# Reading a Nanobody Interface, Replacement by Replacement

The target was a bacterial PIN domain-containing protein.

Target sequence: MSRHALVLDANILVRAVLGQRVFKLLDAHYRTTAFFAPDDAFADAAKYLPALFARRGLDWAAGANVLARLPALIQCVEESVYGEFEIQARQRIRDVRDWPVLASALALDCPVWTEDQDFFGSGVATWTTSTVTMYLTDTAK

Starting nanobody, numbered sequentially like the target: DVQLQESGGGLVQAGGSLRLSCAASGSIDDMFLIGWWRQAPGKEREFVARITQNGSIALADSVKGRFTISIDSAENTLALQMNRLKPEDTAVYYCFALADGRYWGQGTQVTVSS

Predicted starting complex, target first:
Amino acid sequence: MSRHALVLDANILVRAVLGQRVFKLLDAHYRTTAFFAPDDAFADAAKYLPALFARRGLDWAAGANVLARLPALIQCVEESVYGEFEIQARQRIRDVRDWPVLASALALDCPVWTEDQDFFGSGVATWTTSTVTMYLTDTAK
Amino acid sequence: DVQLQESGGGLVQAGGSLRLSCAASGSIDDMFLIGWWRQAPGKEREFVARITQNGSIALADSVKGRFTISIDSAENTLALQMNRLKPEDTAVYYCFALADGRYWGQGTQVTVSS
Repeated sequence: MSRHALVLDANILVRAVLGQRVFKLLDAHYRTTAFFAPDDAFADAAKYLPALFARRGLDWAAGANVLARLPALIQCVEESVYGEFEIQARQRIRDVRDWPVLASALALDCPVWTEDQDFFGSGVATWTTSTVTMYLTDTAK
Repeated sequence: DVQLQESGGGLVQAGGSLRLSCAASGSIDDMFLIGWWRQAPGKEREFVARITQNGSIALADSVKGRFTISIDSAENTLALQMNRLKPEDTAVYYCFALADGRYWGQGTQVTVSS
């Protein structure tokens, strides 16, 4: 039985560690939807989360445990897989830092899960956390 | 756990053709992406062609019009038909699959003599 594919941006990874809603959606649906994120997005999440936890007075040890569990739910996509789509992705999105996410979606021919409006009009279907359940519960053909 | 085994490499004169095959232990139709990458001596591994689960095909610009990628679902194999080969196509060709993880084959040497 094949699964739908969905690419996540770095902000969705950060939200999965900081809060409950995104993580619960990932945990509930990973068997029927394959979640992906570019290697760059994982690196960004790992880089920024400790300082964010410190600023909020949150226990980073607990956050680090959640971050360590994400690879069991979300597959990393390396630049060797999405890099051929760099030029196309850069032409379609205003914030060049987001090109790896869009390139990954182009490589896999699948939608993006993001809160960033810069993906609207990119030519790739876009789901926000408030709307993504429509995609996650859609039955594969 | 997926195992990939390439075959069909060899020595061929410029202008000639080769057909590479990749046998997979898991169902290719269930993979999110399966394709070919190549690595020439002293260079980084580069994309050649891939097919996604929904049948979308992409080829590198350098091989468009010359290479064709296909799946034989009955044989559970991925193929790369390489026509009008050029010396710059000389490389080790690797089968790659994205499934429950990332899987690479061992590679098969293609050498194109001028």

Every structure and binding outcome here came from computation, and none from measurement.

## 1. T52S and S56N

In the binder's CDR2, T52 lay against target L108 and D109, and S56 against D109. Placed in the starting design, these replacements seemed favorable to predicted binding, and the candidate became the baseline. Both new residues hydrogen-bonded to D109, and binder W37 gained contact with target V81. The exposed carboxylate probably welcomed extra donors, though neither replacement was tested alone.

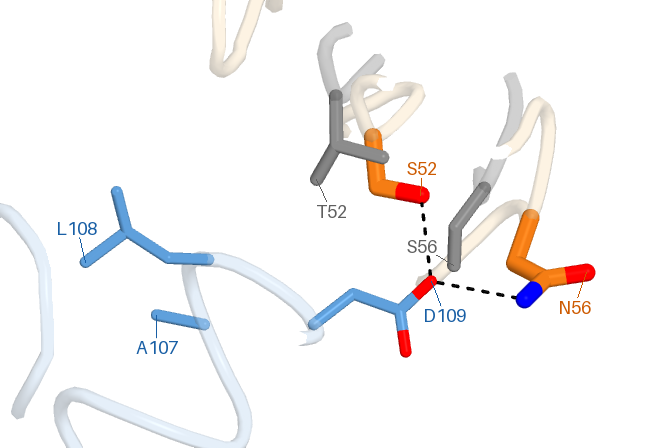
T52S and S56N beside target A107, L108 and D109, with old side chains gray, new ones orange and target residues blue. These views use one predicted model apiece and draw its polar contacts as dashes; the description keeps to bonds found in a majority of the models.

## 2. N54D and N56R

Both CDR2 asparagines hydrogen-bonded to target D109, with N54 also reaching its backbone. What the pair of replacements produced was much weaker predicted binding. R56 formed a salt bridge with D109, but D54 lost the hydrogen bonds and brought a like charge close. That cost plausibly outweighed the bridge.

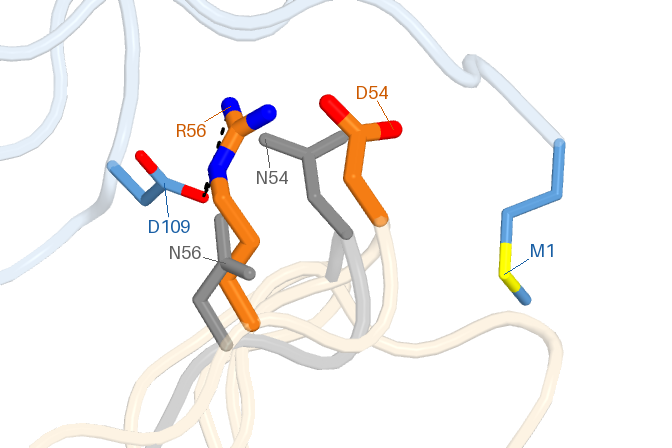
N54D and N56R with target M1 and D109.

## 3. L98S

L98 in the binder's CDR3 rested on target F36 and L108. With serine there, modelled binding weakened. S98 hardly reached either residue, and binder R102 lost its hydrogen bond to the target C76 backbone. Serine was probably too small and polar for this hydrophobic patch.

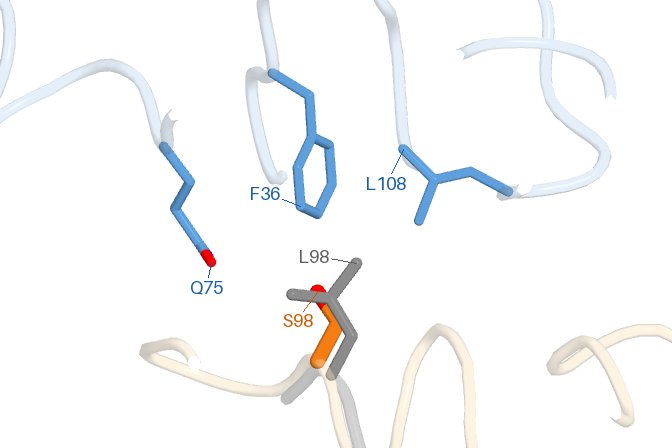
L98S with target F36, Q75 and L108.

## 4. M31F and N56S

The binder's M31, in CDR1, had no lasting target contact, while N56 both packed against and hydrogen-bonded to target D109. Together, the replacements appeared unfavorable to predicted binding. F31 found no partner either, and S56 kept a hydrogen bond but lost the packing. The looser fit may have mattered, although an effect of F31 could not be excluded.

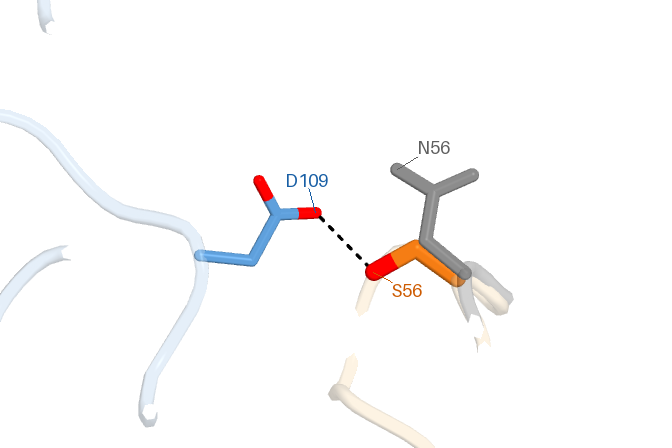
N56S with target D109.

## 5. F32S and R102Y

F32 in CDR1 covered target R3, A5, A34 and F36, while R102 in CDR3 bonded to the target C76 backbone and formed a salt bridge with E78. The computed result was weaker binding, with a shifted pose. S32 hydrogen-bonded to the R3 backbone, and Y102 engaged F36, Q75 and C76. These contacts apparently did not repay the lost hydrophobic cover and salt bridge.

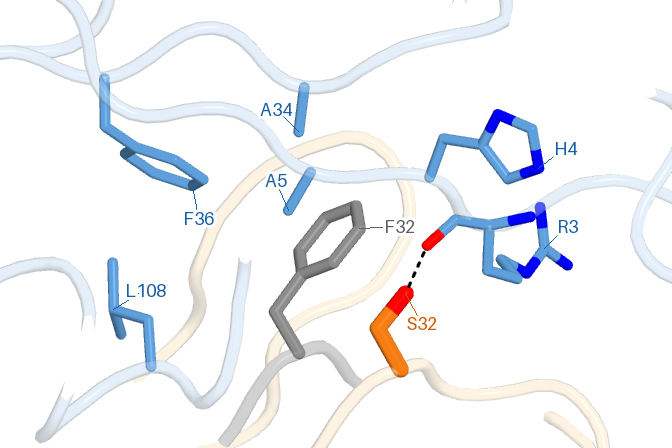
F32S with target R3, A5, A34 and F36.

## 6. L33I

The binder's L33, in CDR1, sat against L108 on a target helix. With isoleucine, predicted binding held steady, so the baseline kept leucine. I33 made the same contact, as suited an aliphatic side chain of equal size.

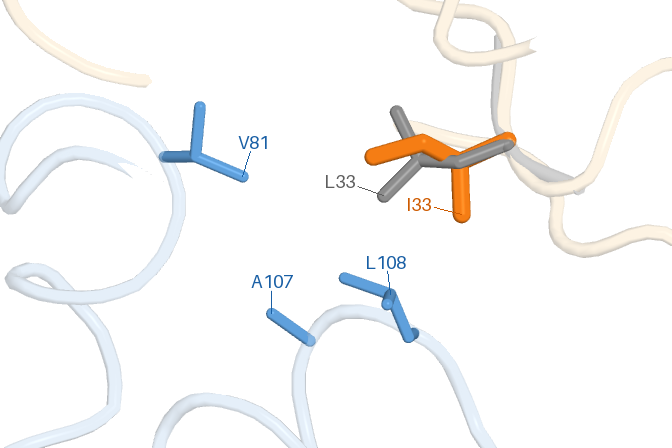
L33I with target V81, A107 and L108.

## 7. G101F

G101 in CDR3 only grazed target Q75. Phenylalanine seemed inconsequential for modelled binding and was not kept. The ring scarcely met Q75 either, suggesting that the added bulk had no target surface to cover.

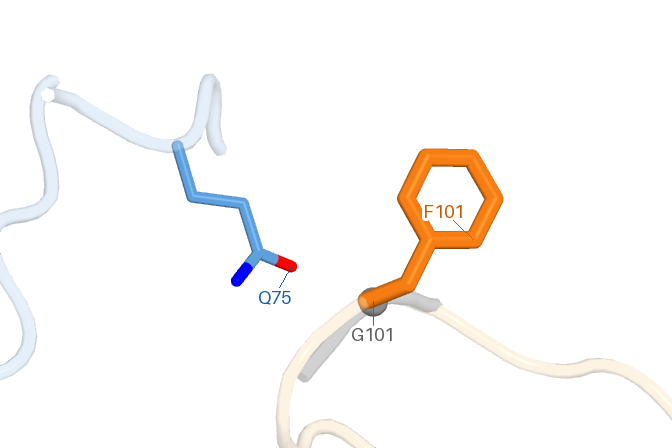
G101F with target Q75.

## 8. A99G and R102Q

In CDR3, A99 brushed target R3 and Q75, while R102 held the target's C76 backbone and E78. What these replacements yielded was tighter predicted binding, and both entered the baseline. The G99 backbone and Q102 each hydrogen-bonded to Q75, and Q102 kept the C76 bond. A better polar match along this target strand perhaps outweighed the lost E78 salt bridge, but the credit could not be divided.

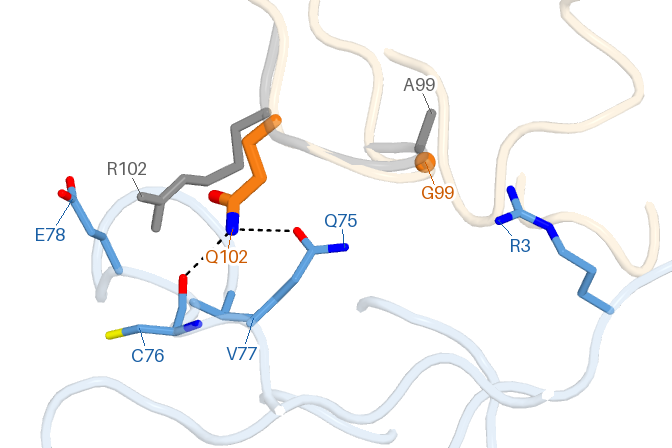
A99G and R102Q with target R3, Q75, C76, V77 and E78.

## 9. N54Y and F96E

N54 in CDR2 hydrogen-bonded to target D109, and F96 in CDR3 leaned on target V81. With both replaced, computed binding weakened sharply. Y54 merely lay against D109, E96 made little contact, and binder W37 lost its hold on target S80 and V81. Removing the hydrogen bonds and placing a charge beside valine were both plausible causes.

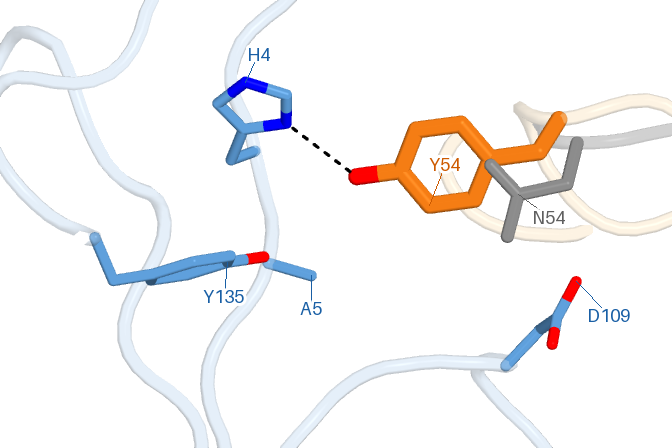
N54Y with target H4, A5, D109 and Y135.

## 10. L33Y

Binder L33 was in contact with target L108. Tyrosine in its place looked unfavorable to predicted binding. Y33 moved onto A107, while the binder's framework lost the W37 bond to target S80 and the F47 contact with target F85. The larger ring may have nudged the surfaces out of register.

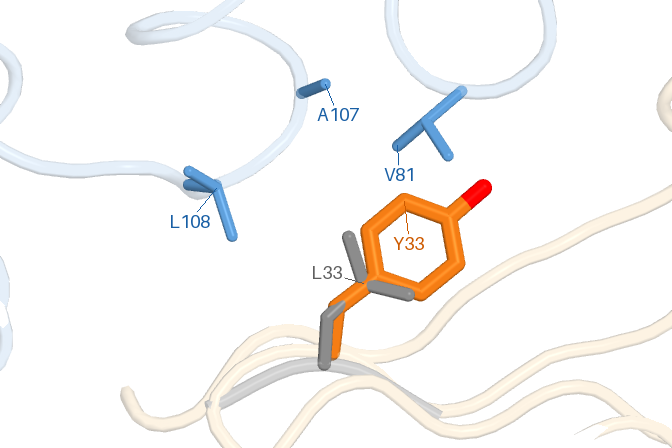
L33Y with target V81, A107 and L108.

## 11. G101N

Binder G101 lay at the margin of target Q75. Asparagine left modelled binding essentially unaltered, and glycine stayed. N101 gained no real contact, so this position seemed indifferent to both polar and aromatic additions.

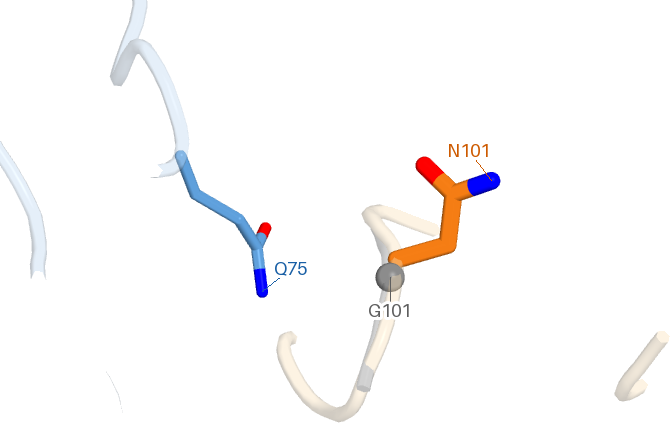
G101N with target Q75.

## 12. S52K

S52 in CDR2 nestled against target D109 and hydrogen-bonded to it. With lysine, predicted binding fell steeply. K52 formed no salt bridge and hardly touched D109, while binder L32's predecessor, F32, lost target R3, L33 lost target L108, and R50 lost the target L106 backbone. Despite its complementary charge, lysine was probably too long for the space.

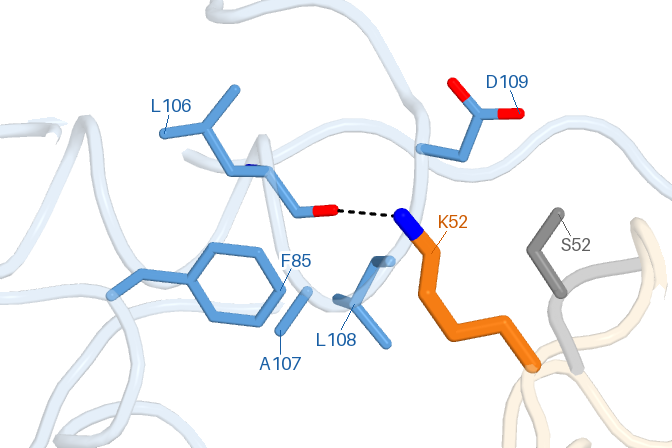
S52K with target L106, A107, L108 and D109.

## 13. G99R and D100R

In CDR3, the G99 backbone bonded to target Q75, and D100 formed a salt bridge with target R3. The two arginines seemed unfavorable to computed binding. The R100 backbone took over a bond to Q75, but R99 made little contact, the bridge vanished, and binder Q102 lost Q75. Bulky positive side chains near R3 may have unsettled the loop.

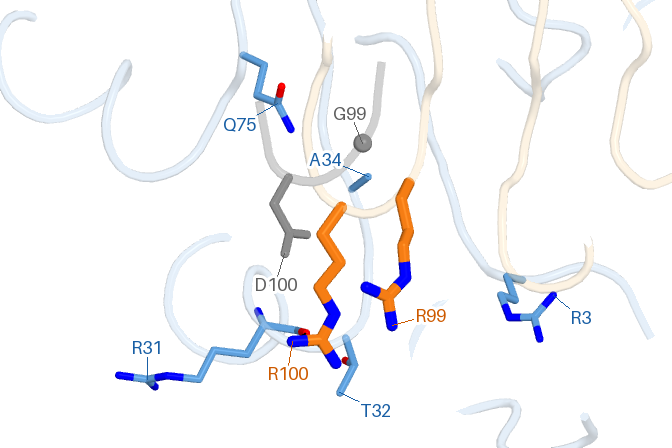
G99R and D100R with target R3, A34 and Q75.

## 14. D100N

This candidate changed only D100, the binder's salt-bridge partner for target R3. What asparagine gave was about the same predicted binding, so aspartate remained. N100 hydrogen-bonded to R3, suggesting that the charge itself was dispensable.

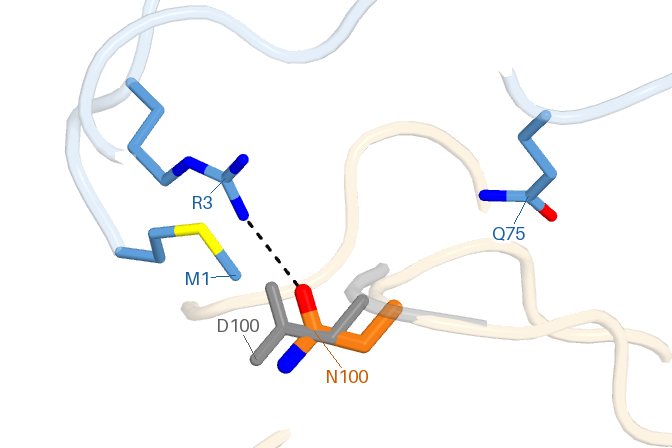
D100N with target M1, R3 and Q75.

## 15. F32L

Binder F32 spanned target R3, A5, A34 and F36. With leucine, modelled binding improved, and the candidate became the baseline. L32 retained only R3 and F36, and binder F96 left target V81, but framework A60 and D61 reached target E84. The smaller side chain may have let the binder settle differently, although D61 also brought a like charge near E84, and the contacts did not fully explain the gain.

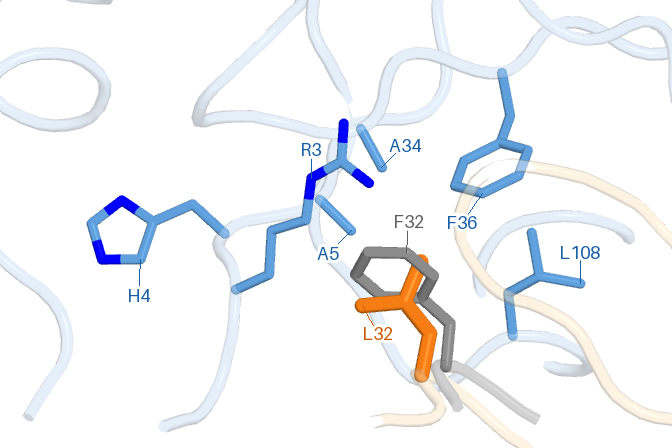
F32L with target R3, A5, A34 and F36.

## 16. L32M and D100T

Binder L32 rested on target R3 and F36, while D100 now only skimmed target R3 and Q75. In combination, the replacements appeared unfavorable to predicted binding. M32 traded F36 for A34, and the T100 backbone bonded to Q75. Binder G99 lost its own Q75 bond and N54 its bond to the target D109 backbone, so either replacement may have disturbed the fit.

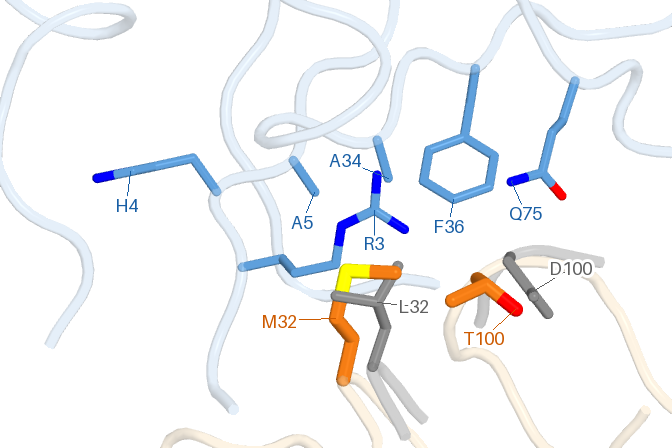
L32M and D100T with target R3, A34, F36 and Q75.

## 17. L33F

Binder L33 still packed against target L108. What phenylalanine produced was far weaker predicted binding. F33 touched both A107 and L108, and binder F96 regained target V81, while A60 lost target E84. Those contacts hardly explained so large a drop, but together with tyrosine the result suggested that an aromatic ring fitted poorly here.

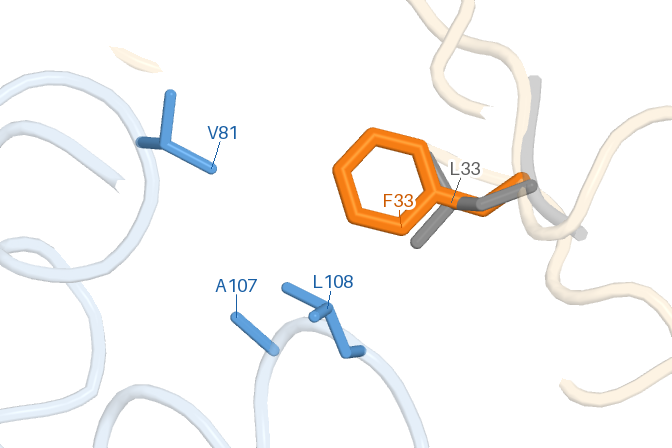
L33F with target V81, A107 and L108.

## What the target wanted

The best design was candidate 15, carrying F32L, T52S, S56N, A99G and R102Q. Its interface was modelled with confidence, and its predicted binding was far better than that of the starting design.

Final sequence: DVQLQESGGGLVQAGGSLRLSCAASGSIDDMLLIGWWRQAPGKEREFVARISQNGNIALADSVKGRFTISIDSAENTLALQMNRLKPEDTAVYYCFALGDGQYWGQGTQVTVSS

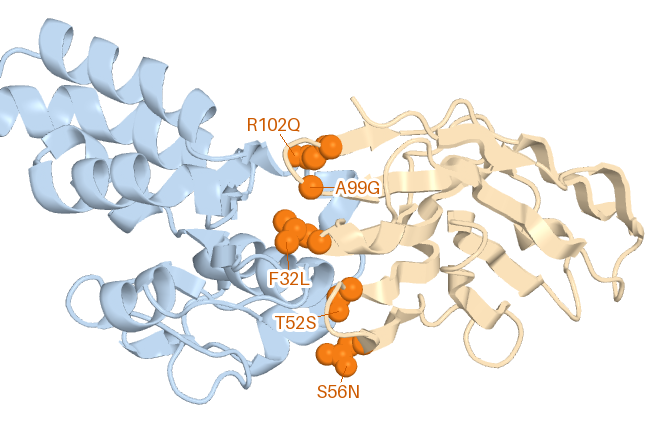
The whole final complex, with the target pale blue, the binder pale orange and side chains differing from the start as orange spheres.

Around target D109, the predictions favored compact, neutral hydrogen-bond donors: binder S52, N54 and N56. Lysine at 52 fared badly, as did the candidates that replaced N54.

Over target F36 and L108, they favored medium aliphatic side chains: leucine at binder positions 32 and 98, and leucine or isoleucine at 33. Aromatic rings at 33 and serine at 98 were disfavored.

Along target Q75 and C76, they favored binder G99 and Q102 as a pair, and disfavored paired arginines at 99 and 100. Position 100 accepted asparagine, and 101 tolerated both replacements tried.

Binder W37, F47 and R50 were never varied, but held target S80 and V81, E84 and F85, and the L106 and A107 backbone, respectively. Overall, the predictions favored preserving those supports and choosing close fit and neutral hydrogen bonds over added bulk or charge.